Engineer: A lysine on a helix, right beside a glutamate, marks this site on gamma-glutamylcyclotransferase from Sphingomonadales. The binder is an antibody Fv.

Target: MTDTLLFACGTLTLEKVHVALFGRVLDYEEDALPGYTARTVLLEDQEILSTTGSATHLSMVPSDAPGAAVQGRVMHLTEAELTRMDPHQSEHHRRTRVTLASGREAWAYLGG

Starting design: VH: QVQLQQSGAELVRPGTSVKMSCKAAGYASTEYVMGWIKQRPGHGLEWIGDIILDFGFINYNEKFKVKATLTADTSSVTAYMQLSSLTSEDSAIYYCTRLDEDNPYYWGQGTLVTVSA VL: DIVMTQSPSSLAMSVGQKVTLSCKSSQSLLSSISQKNFLAWYQQKPGQSPKMLVYFASTRESGVPDRFIGSGSGTDFTLTISSVQAEDLADYFCQQYYSVVDTFGAGTKLELK

Predicted starting complex, target first:
């Protein structure tokens, strides 16, 4: 059953990435995550950041701005597929339950 | 415009290994899929594999799974490919590629590898 | 792997002539989700890396002249050069990026007659 929901806004929304990760293109719809904004976040220790250039990732972080929401895609996958992704997330992201603009409950990898 | 900067040409002996690099200039997000492609005269273009930087997930063409090892340093947004147990069949130009959400592929300038006794 | 078959293997043309290049895949490249064909066309001149002309079968890359026209869907794809210029003499490759393993056609060499 592919009734587990995952919301994302980055490269995970790309069909080529779906095939690369899961061996198939996932079904998806457009949706939004209220109360968050997407921004580029530094991945490494602040101390060493300035010597090699910055490594960054797109992260969804809380925002108090009126009307803040991240536009993205909600993807339909299996629990096994989702569980397989957990070891591949950076230490700056963790899997969290969220309520989307549509009212649907979904997982998202959030950072802070 | 994203630019991919590949390491310089390599002249190496059979039986050794070579490691080449590919670095994205300017835009330093880890939201890339970095790929590698071999080109030899008479053999066309062959996809070697890719690495999805955010996930550290690696796909190999089965033909290259023993020959090539893909790695990345996410802190410097640099992808690496090591070729092992070199033979004359490994003499080629090796391109890196980048896939992101705006455009399917960007290509580096290529790294010429010459395997010679 | 998805096999990509290009024809012709070479073609001699005069400046101003219309050129049609064929690329066929062993299975459909059409996504039922996005309705896009995961097929690209490249131009490669000696000593240079491949330059993408068209992606998603028919979308011209920025800066590519409008004489380059990609078309087709599913398994049958065409690159048309409506009026060949001297600078268009090159090798042309198609690529599928639908599956995990990307594959390329063997190419078409376009030469001046």
């Amino acid at each position: 059953m592919t009734d587990t929901l995952l919301f994302a806004c980055g490269t995970l929304t790309l069909e080529k990435v779906h095939v690369a990760l899961f061996g198939r293109v996932l079904d998806y719809e457009e949706d939004a995550l209220p109360g968050y904004t997407a921004r580029t976040v530094l991945l490494e220790d602040q101390e060493i950041l300035s010597t090699t250039g910055s490594a960054t990732h797109l992260s969804m972080v809380p925002s108090d701005a009126p009307g803040a929401a991240v536009q993205g895609r909600v993807m339909h996958l299996t629990e096994a597929e989702l569980t397989r992704m957990d070891p591949h997330q950076s230490e700056h992201h963790r899997r969290t339950r969220v309520t989307l603009a549509s009212g649907r409950e979904a997982w998202a990898y959030l950072g802070g | 415009q994203v630019q991919l900067q590949q390491s310089g040409a390599e002249l190496v002996r059979p039986g050794t290994s070579v490691k080449m690099s590919c670095k994205a200039a300017g835009y330093a997000s880890t939201e890339y899929v970095m790929g590698w492609i071999k080109q030899r005269p008479g053999h066309g273009l062959e996809w070697i594999g890719d690495i999805i930087l955010d996930f550290g997930f690696i796909n190999y063409n089965e033909k290259f799974k023993v020959k090539a090892t893909l790695t990345a340093d996410t802190s410097s947004v640099t992808a690496y490919m090591q070729l092992s147990s070199l033979t004359s069949e490994d003499s080629a130009i090796y391109y890196c590629t980048r896939l992101d959400e705006d455009n399917p592929y960007y290509w580096g300038q290529g790294t010429l590898v010459t395997v010679s006794a | 792997d998805i096999v990509m078959t290009q024809s012709p293997s070479s073609l001699a043309m005069s400046v101003g002539q219309k050129v049609t290049l064929s690329c066929k895949s062993s299975q459909s490249l059409l996504s039922s989700i996005s309705q896009k064909n995961f097929l690209a066309w490249y131009q490669q001149k000696p000593g240079q890396s491949p330059k993408m002309l068209v992606y998603f079968a028919s979308t011209r890359e920025s800066g590519v002249p409008d004489r380059f026209i990609g078309s087709g869907s599913g398994t049958d794809f065409t690159l048309t050069i409506s009026s060949v210029q001297a600078e268009d003499l090159a090798d042309y490759f198609c690529q599928q990026y639908y599956s995990v393993v990307d594959t390329f056609g063997a190419g078409t060499k376009l030469e001046l007659k």

Analyst: That lysine is K16, and at the start it forms a salt bridge with VL D102. Numbering is sequential along each chain, and residues without VH or VL belong to the target. All structures and binding effects here are computed, not measured.

Engineer: The starting sequence is our working design, against which each step is compared. Does VH F57L + VL F38L keep, gain or lose binding?

Analyst: It is likely to lose binding. In CDR-H2, leucine at VH 57 keeps L21 but trades H88 for A20. In CDR-L1, leucine at VL 38 hardly reaches E15, where the ring used to rest. Either loss could matter, and we keep neither swap.

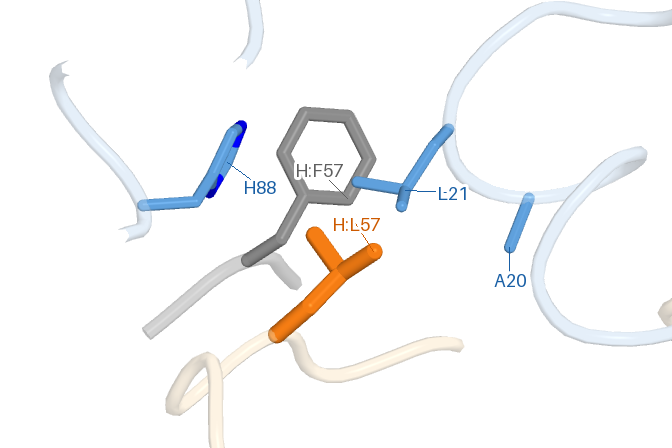
VH F57L near target A20, L21 and H88, with the old side chain gray, the new one orange and target residues blue. These views use one predicted model apiece and draw its polar contacts as dashes; some don't hold up in repeat predictions, and the text doesn't count them.

Engineer: Does VH S29Y + VH F55H + VL S34G favour binding or disfavour it?

Analyst: The prediction disfavours it. VH F55 lies against L12, L21, M85, H88 and Q89. Histidine hydrogen-bonds to Q89 but gives up L21 and M85, perhaps being too polar for that greasy patch. Glycine at VL 34 keeps only a backbone bond to E15, and tyrosine at VH 29 loses the bond to T56.

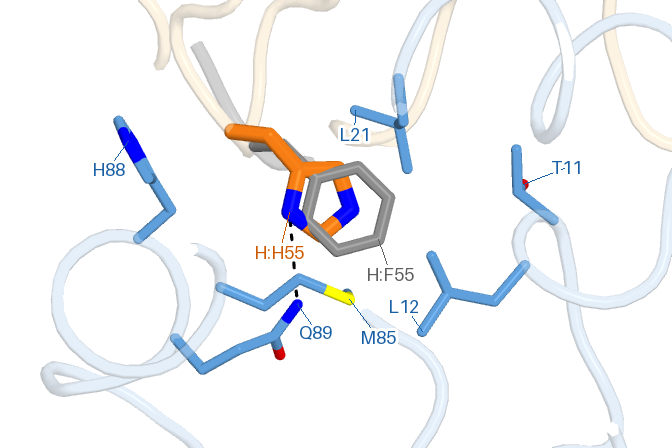
VH F55H with target L12, L21, M85, H88 and Q89.

Engineer: What do you expect VH Y105H + VL S34E to do to binding strength?

Analyst: Probably weaken it. Glutamate at VL 34 finds a salt bridge with R73, but replaces serine's hydrogen bonds to E15 with a nearby like charge. Repulsion is a plausible cause, since VH 105 has little target contact either way.

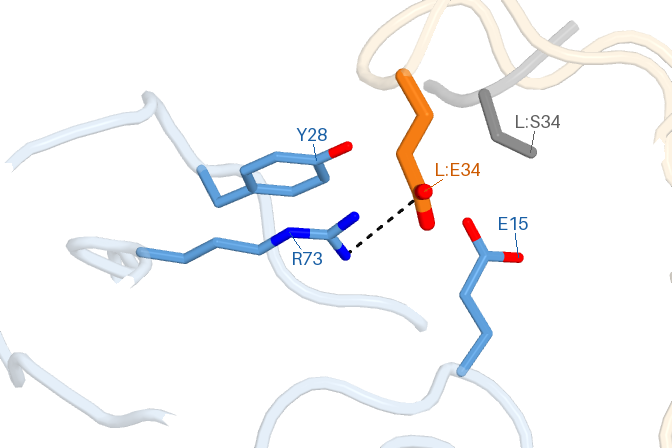
VL S34E with target E15, Y28 and R73.

Engineer: Is VH F57R + VH N59W + VL S34N expected to keep, gain or lose binding?

Analyst: Likely to lose it. The swaps put a charge where VH F57 meets L21 and H88, add bulk near A20, and replace the serine bonded to E15. No reliable pose emerges, so there are no new contacts to explain the result.

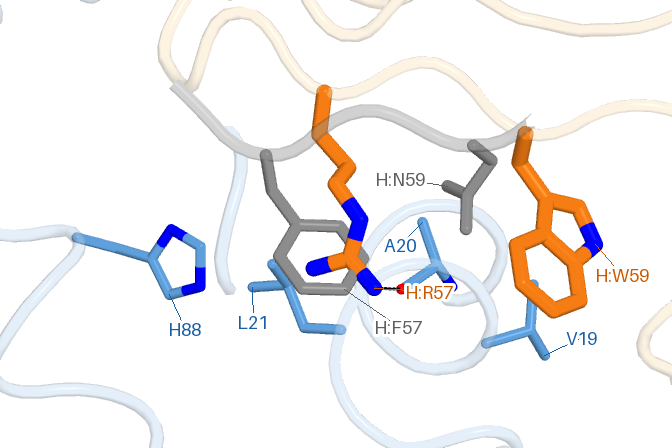
VH F57R + VH N59W with target V19, A20, L21 and H88.

Engineer: Is VH F57V + VL I33V favourable for binding?

Analyst: It is predicted to be, and becomes the working design. Valine at VH 57 keeps L21 and lets go of H88, while valine at VL 33 covers V25, D27 and Y28 just as isoleucine does. Small hydrophobic side chains seem sufficient, but contacts are lost overall, so they do not explain the gain.

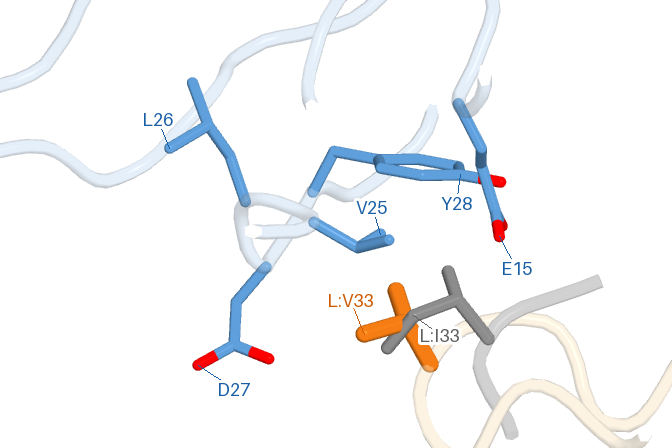
VL I33V with target V25, D27 and Y28.

Engineer: How would VH Y32N + VL D102L affect binding strength?

Analyst: Probably weaken it. Leucine in CDR-L3 cannot form the aspartate's salt bridge with K16, and the pose shifts, with new backbone bonds to T52, S54 and T56. VH 32 only grazes T11 before and after, so the lost charge pair is the likelier cause.

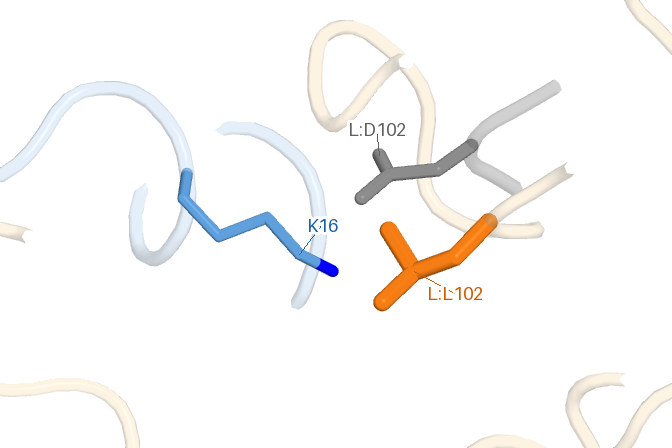
VL D102L beside target K16.

Engineer: Does VH S29F + VH N59S keep, gain or lose binding?

Analyst: It is expected to lose binding. Both positions are marginal before and after, VH 29 near T56 and VH 59 near A20. Elsewhere, VL S99 and VL V100 lose their backbone hydrogen bonds to K16 while VH D102 gains contacts, so the cost may be indirect.

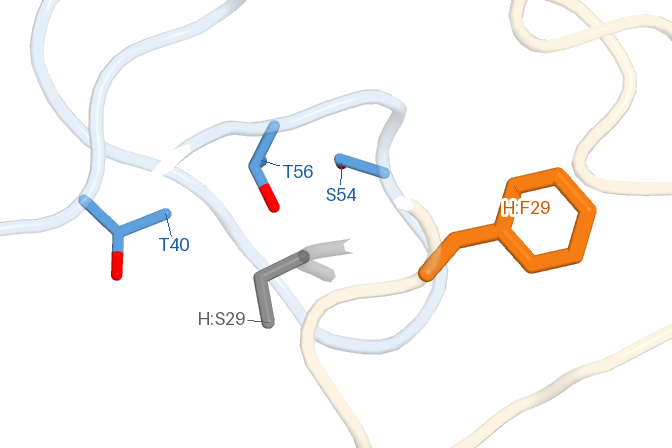
VH S29F with target T40, S54 and T56.

Engineer: Does VH F55L + VL F38Y favour binding or disfavour it?

Analyst: The prediction favours it, and both swaps join the working design. Tyrosine at VL 38 keeps a ring against E15 and adds a hydrogen bond, as suits a hydroxyl facing a carboxylate. Leucine at VH 55 holds M85 and H88 but releases L12 and L21, while VH V57 now reaches H88. The new bond may help, though the swaps are not separated.

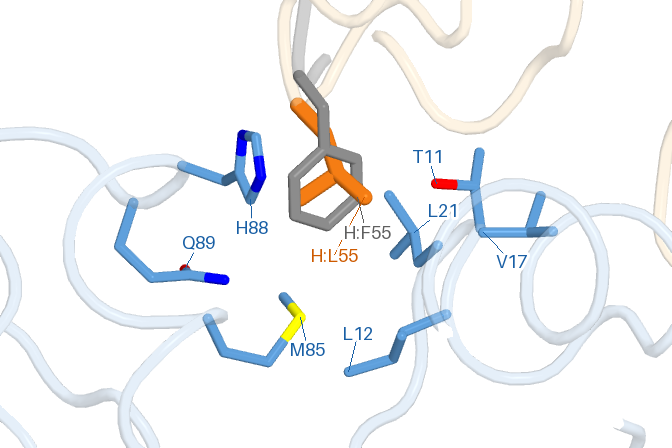
VH F55L with target L12, L21, M85 and H88.

Engineer: What might VH L55I + VL Y38K do to binding strength?

Analyst: Probably next to nothing, so the working design stays. Lysine at VL 38 exchanges the tyrosine's packing and hydrogen bond for a salt bridge with E15. Isoleucine at VH 55 moves from M85 and H88 to L21. The exchanges may each be neutral, or may cancel.

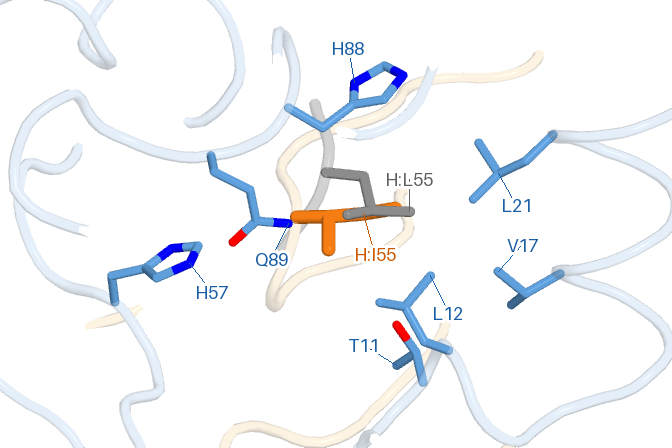
VH L55I with target L12, L21 and H88.

Engineer: Is VH I52L + VL S34N likely to keep, gain or lose binding?

Analyst: Likely to lose a great deal. In the working design, VH I52 sits against T11 and V17, and VL S34 hydrogen-bonds to E15. The variant has no dependable pose to inspect. Both steps containing VL S34N end this way, which casts suspicion on it without clearing VH I52L.

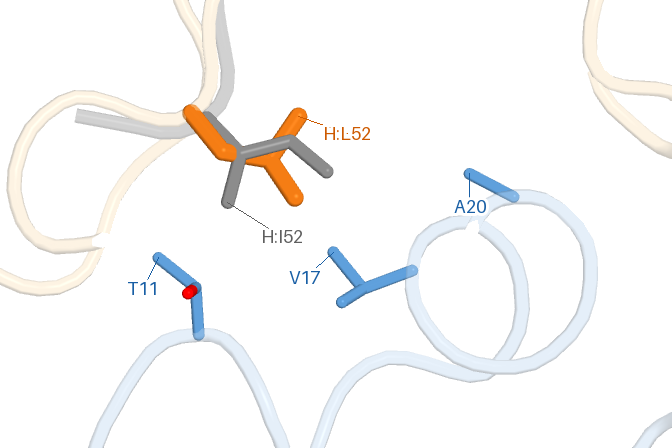
VH I52L laid onto the working design's pose, with target T11, V17 and A20.

Engineer: Does VH E101L + VL Y97W help binding or hinder it?

Analyst: It is predicted to help, and we carry both forward. In CDR-H3, glutamate at VH 101 touches only L14, whereas leucine covers G10, T11 and L14, an uncharged stretch that plausibly prefers a nonpolar partner. Tryptophan at VL 97 lies against K16, which tyrosine scarcely reaches, and a broad ring suits lysine's long carbon chain. Either swap could supply the gain.

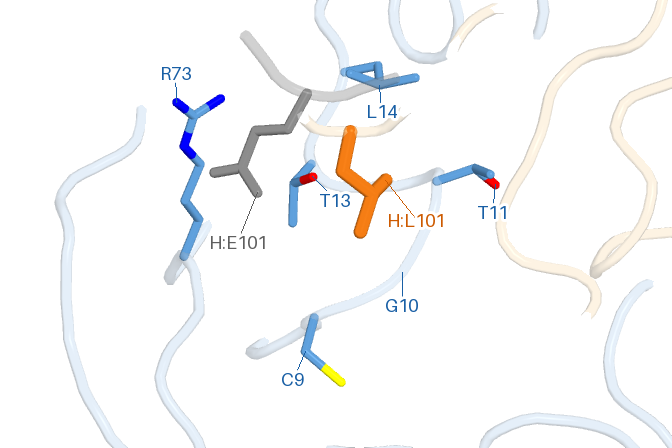
VH E101L with target G10, T11 and L14.

Engineer: What would VH L99G + VL S34L do to binding strength?

Analyst: Probably weaken it greatly. Glycine removes the side chain that rests on L14 and K16, and leucine cannot offer serine's hydroxyl to E15. Those are inferences from the old contacts, because the variant settles into no trustworthy pose.

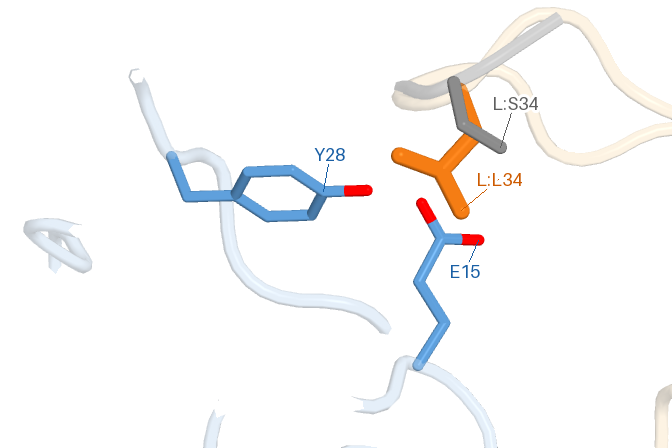
VL S34L laid onto the working design's pose, with target E15 and Y28.

Engineer: Does VH Y32A + VH D54P + VH P104I keep, gain or lose binding?

Analyst: It is likely to gain, and all three enter the working design. Proline at VH 54 gives up the aspartate's hydrogen bonds to T11 and leans on H57. VH E31 takes over bonding to T11, and VH Y27 reaches L42. VH 32 remains marginal and VH 104 has no steady contact. The loops may sit better, but no single swap can be credited.

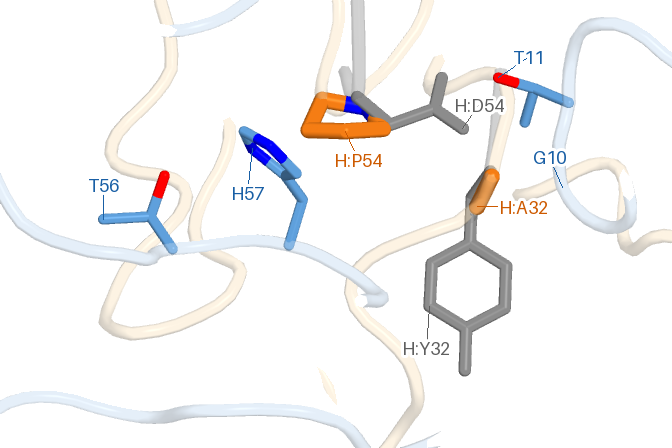
VH D54P + VH Y32A with target G10, T11, T56 and H57.

Engineer: Does VH L53R + VH L99G + VH L101I favour binding or disfavour it?

Analyst: The prediction disfavours it. VH 53 bonds to T11 through its backbone with either side chain. Glycine at VH 99 loses K16, as does VL W97, and isoleucine at VH 101 keeps G10 and T11 but misses L14. Thinner packing around L14 and K16 may be the cost.

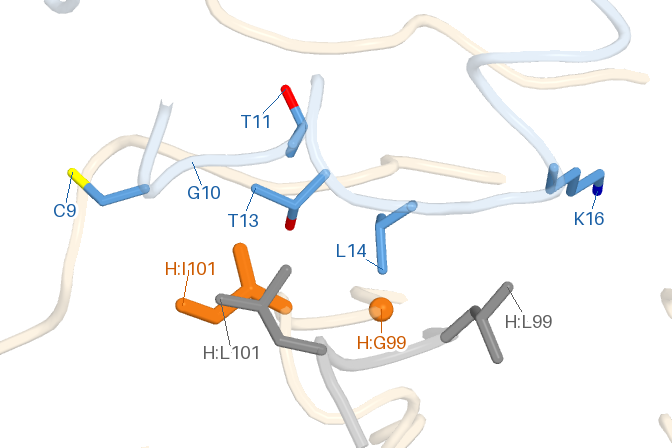
VH L101I + VH L99G with target G10, T11, L14 and K16.

Engineer: Which design comes out best overall?

Analyst: The working design, carrying VH Y32A + D54P + F55L + F57V + E101L + P104I and VL I33V + F38Y + Y97W. It is predicted to bind far better than the start, with a confidently modelled interface.

Final design: VH: QVQLQQSGAELVRPGTSVKMSCKAAGYASTEAVMGWIKQRPGHGLEWIGDIILPLGVINYNEKFKVKATLTADTSSVTAYMQLSSLTSEDSAIYYCTRLDLDNIYYWGQGTLVTVSA VL: DIVMTQSPSSLAMSVGQKVTLSCKSSQSLLSSVSQKNYLAWYQQKPGQSPKMLVYFASTRESGVPDRFIGSGSGTDFTLTISSVQAEDLADYFCQQWYSVVDTFGAGTKLELK

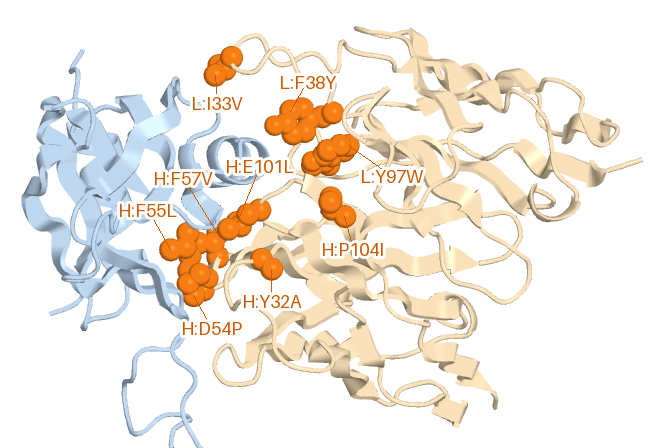
The final complex, with the target pale blue, the binder pale orange and side chains that differ from the start as orange spheres.

Engineer: What does this target want from a binder?

Analyst: The predictions favour surrounding K16 with an acid at VL 102, nonpolar packing from VH L99 and VL W97, and backbone bonds from VL S99 and VL V100. For neighbouring E15 they favour hydroxyls, from VL S31, VL S34 and VL Y38, although lysine at VL 38 appears tolerable.

Around these, they favour modest hydrophobic side chains: VH L101 on G10, T11 and L14, VH I52 on V17, VH L55 and VH V57 across L12, L21, M85 and H88, and VL V33 on V25 and Y28. VH E31 supplies hydrogen bonds to T11 and L58, with VH P54 against H57.

They argue against replacing VL S34, removing the charge at VL 102, cutting VH L99 to glycine, or putting polar side chains at VH 55 and VH 57. Every step combines swaps, so these preferences are inferred from combinations.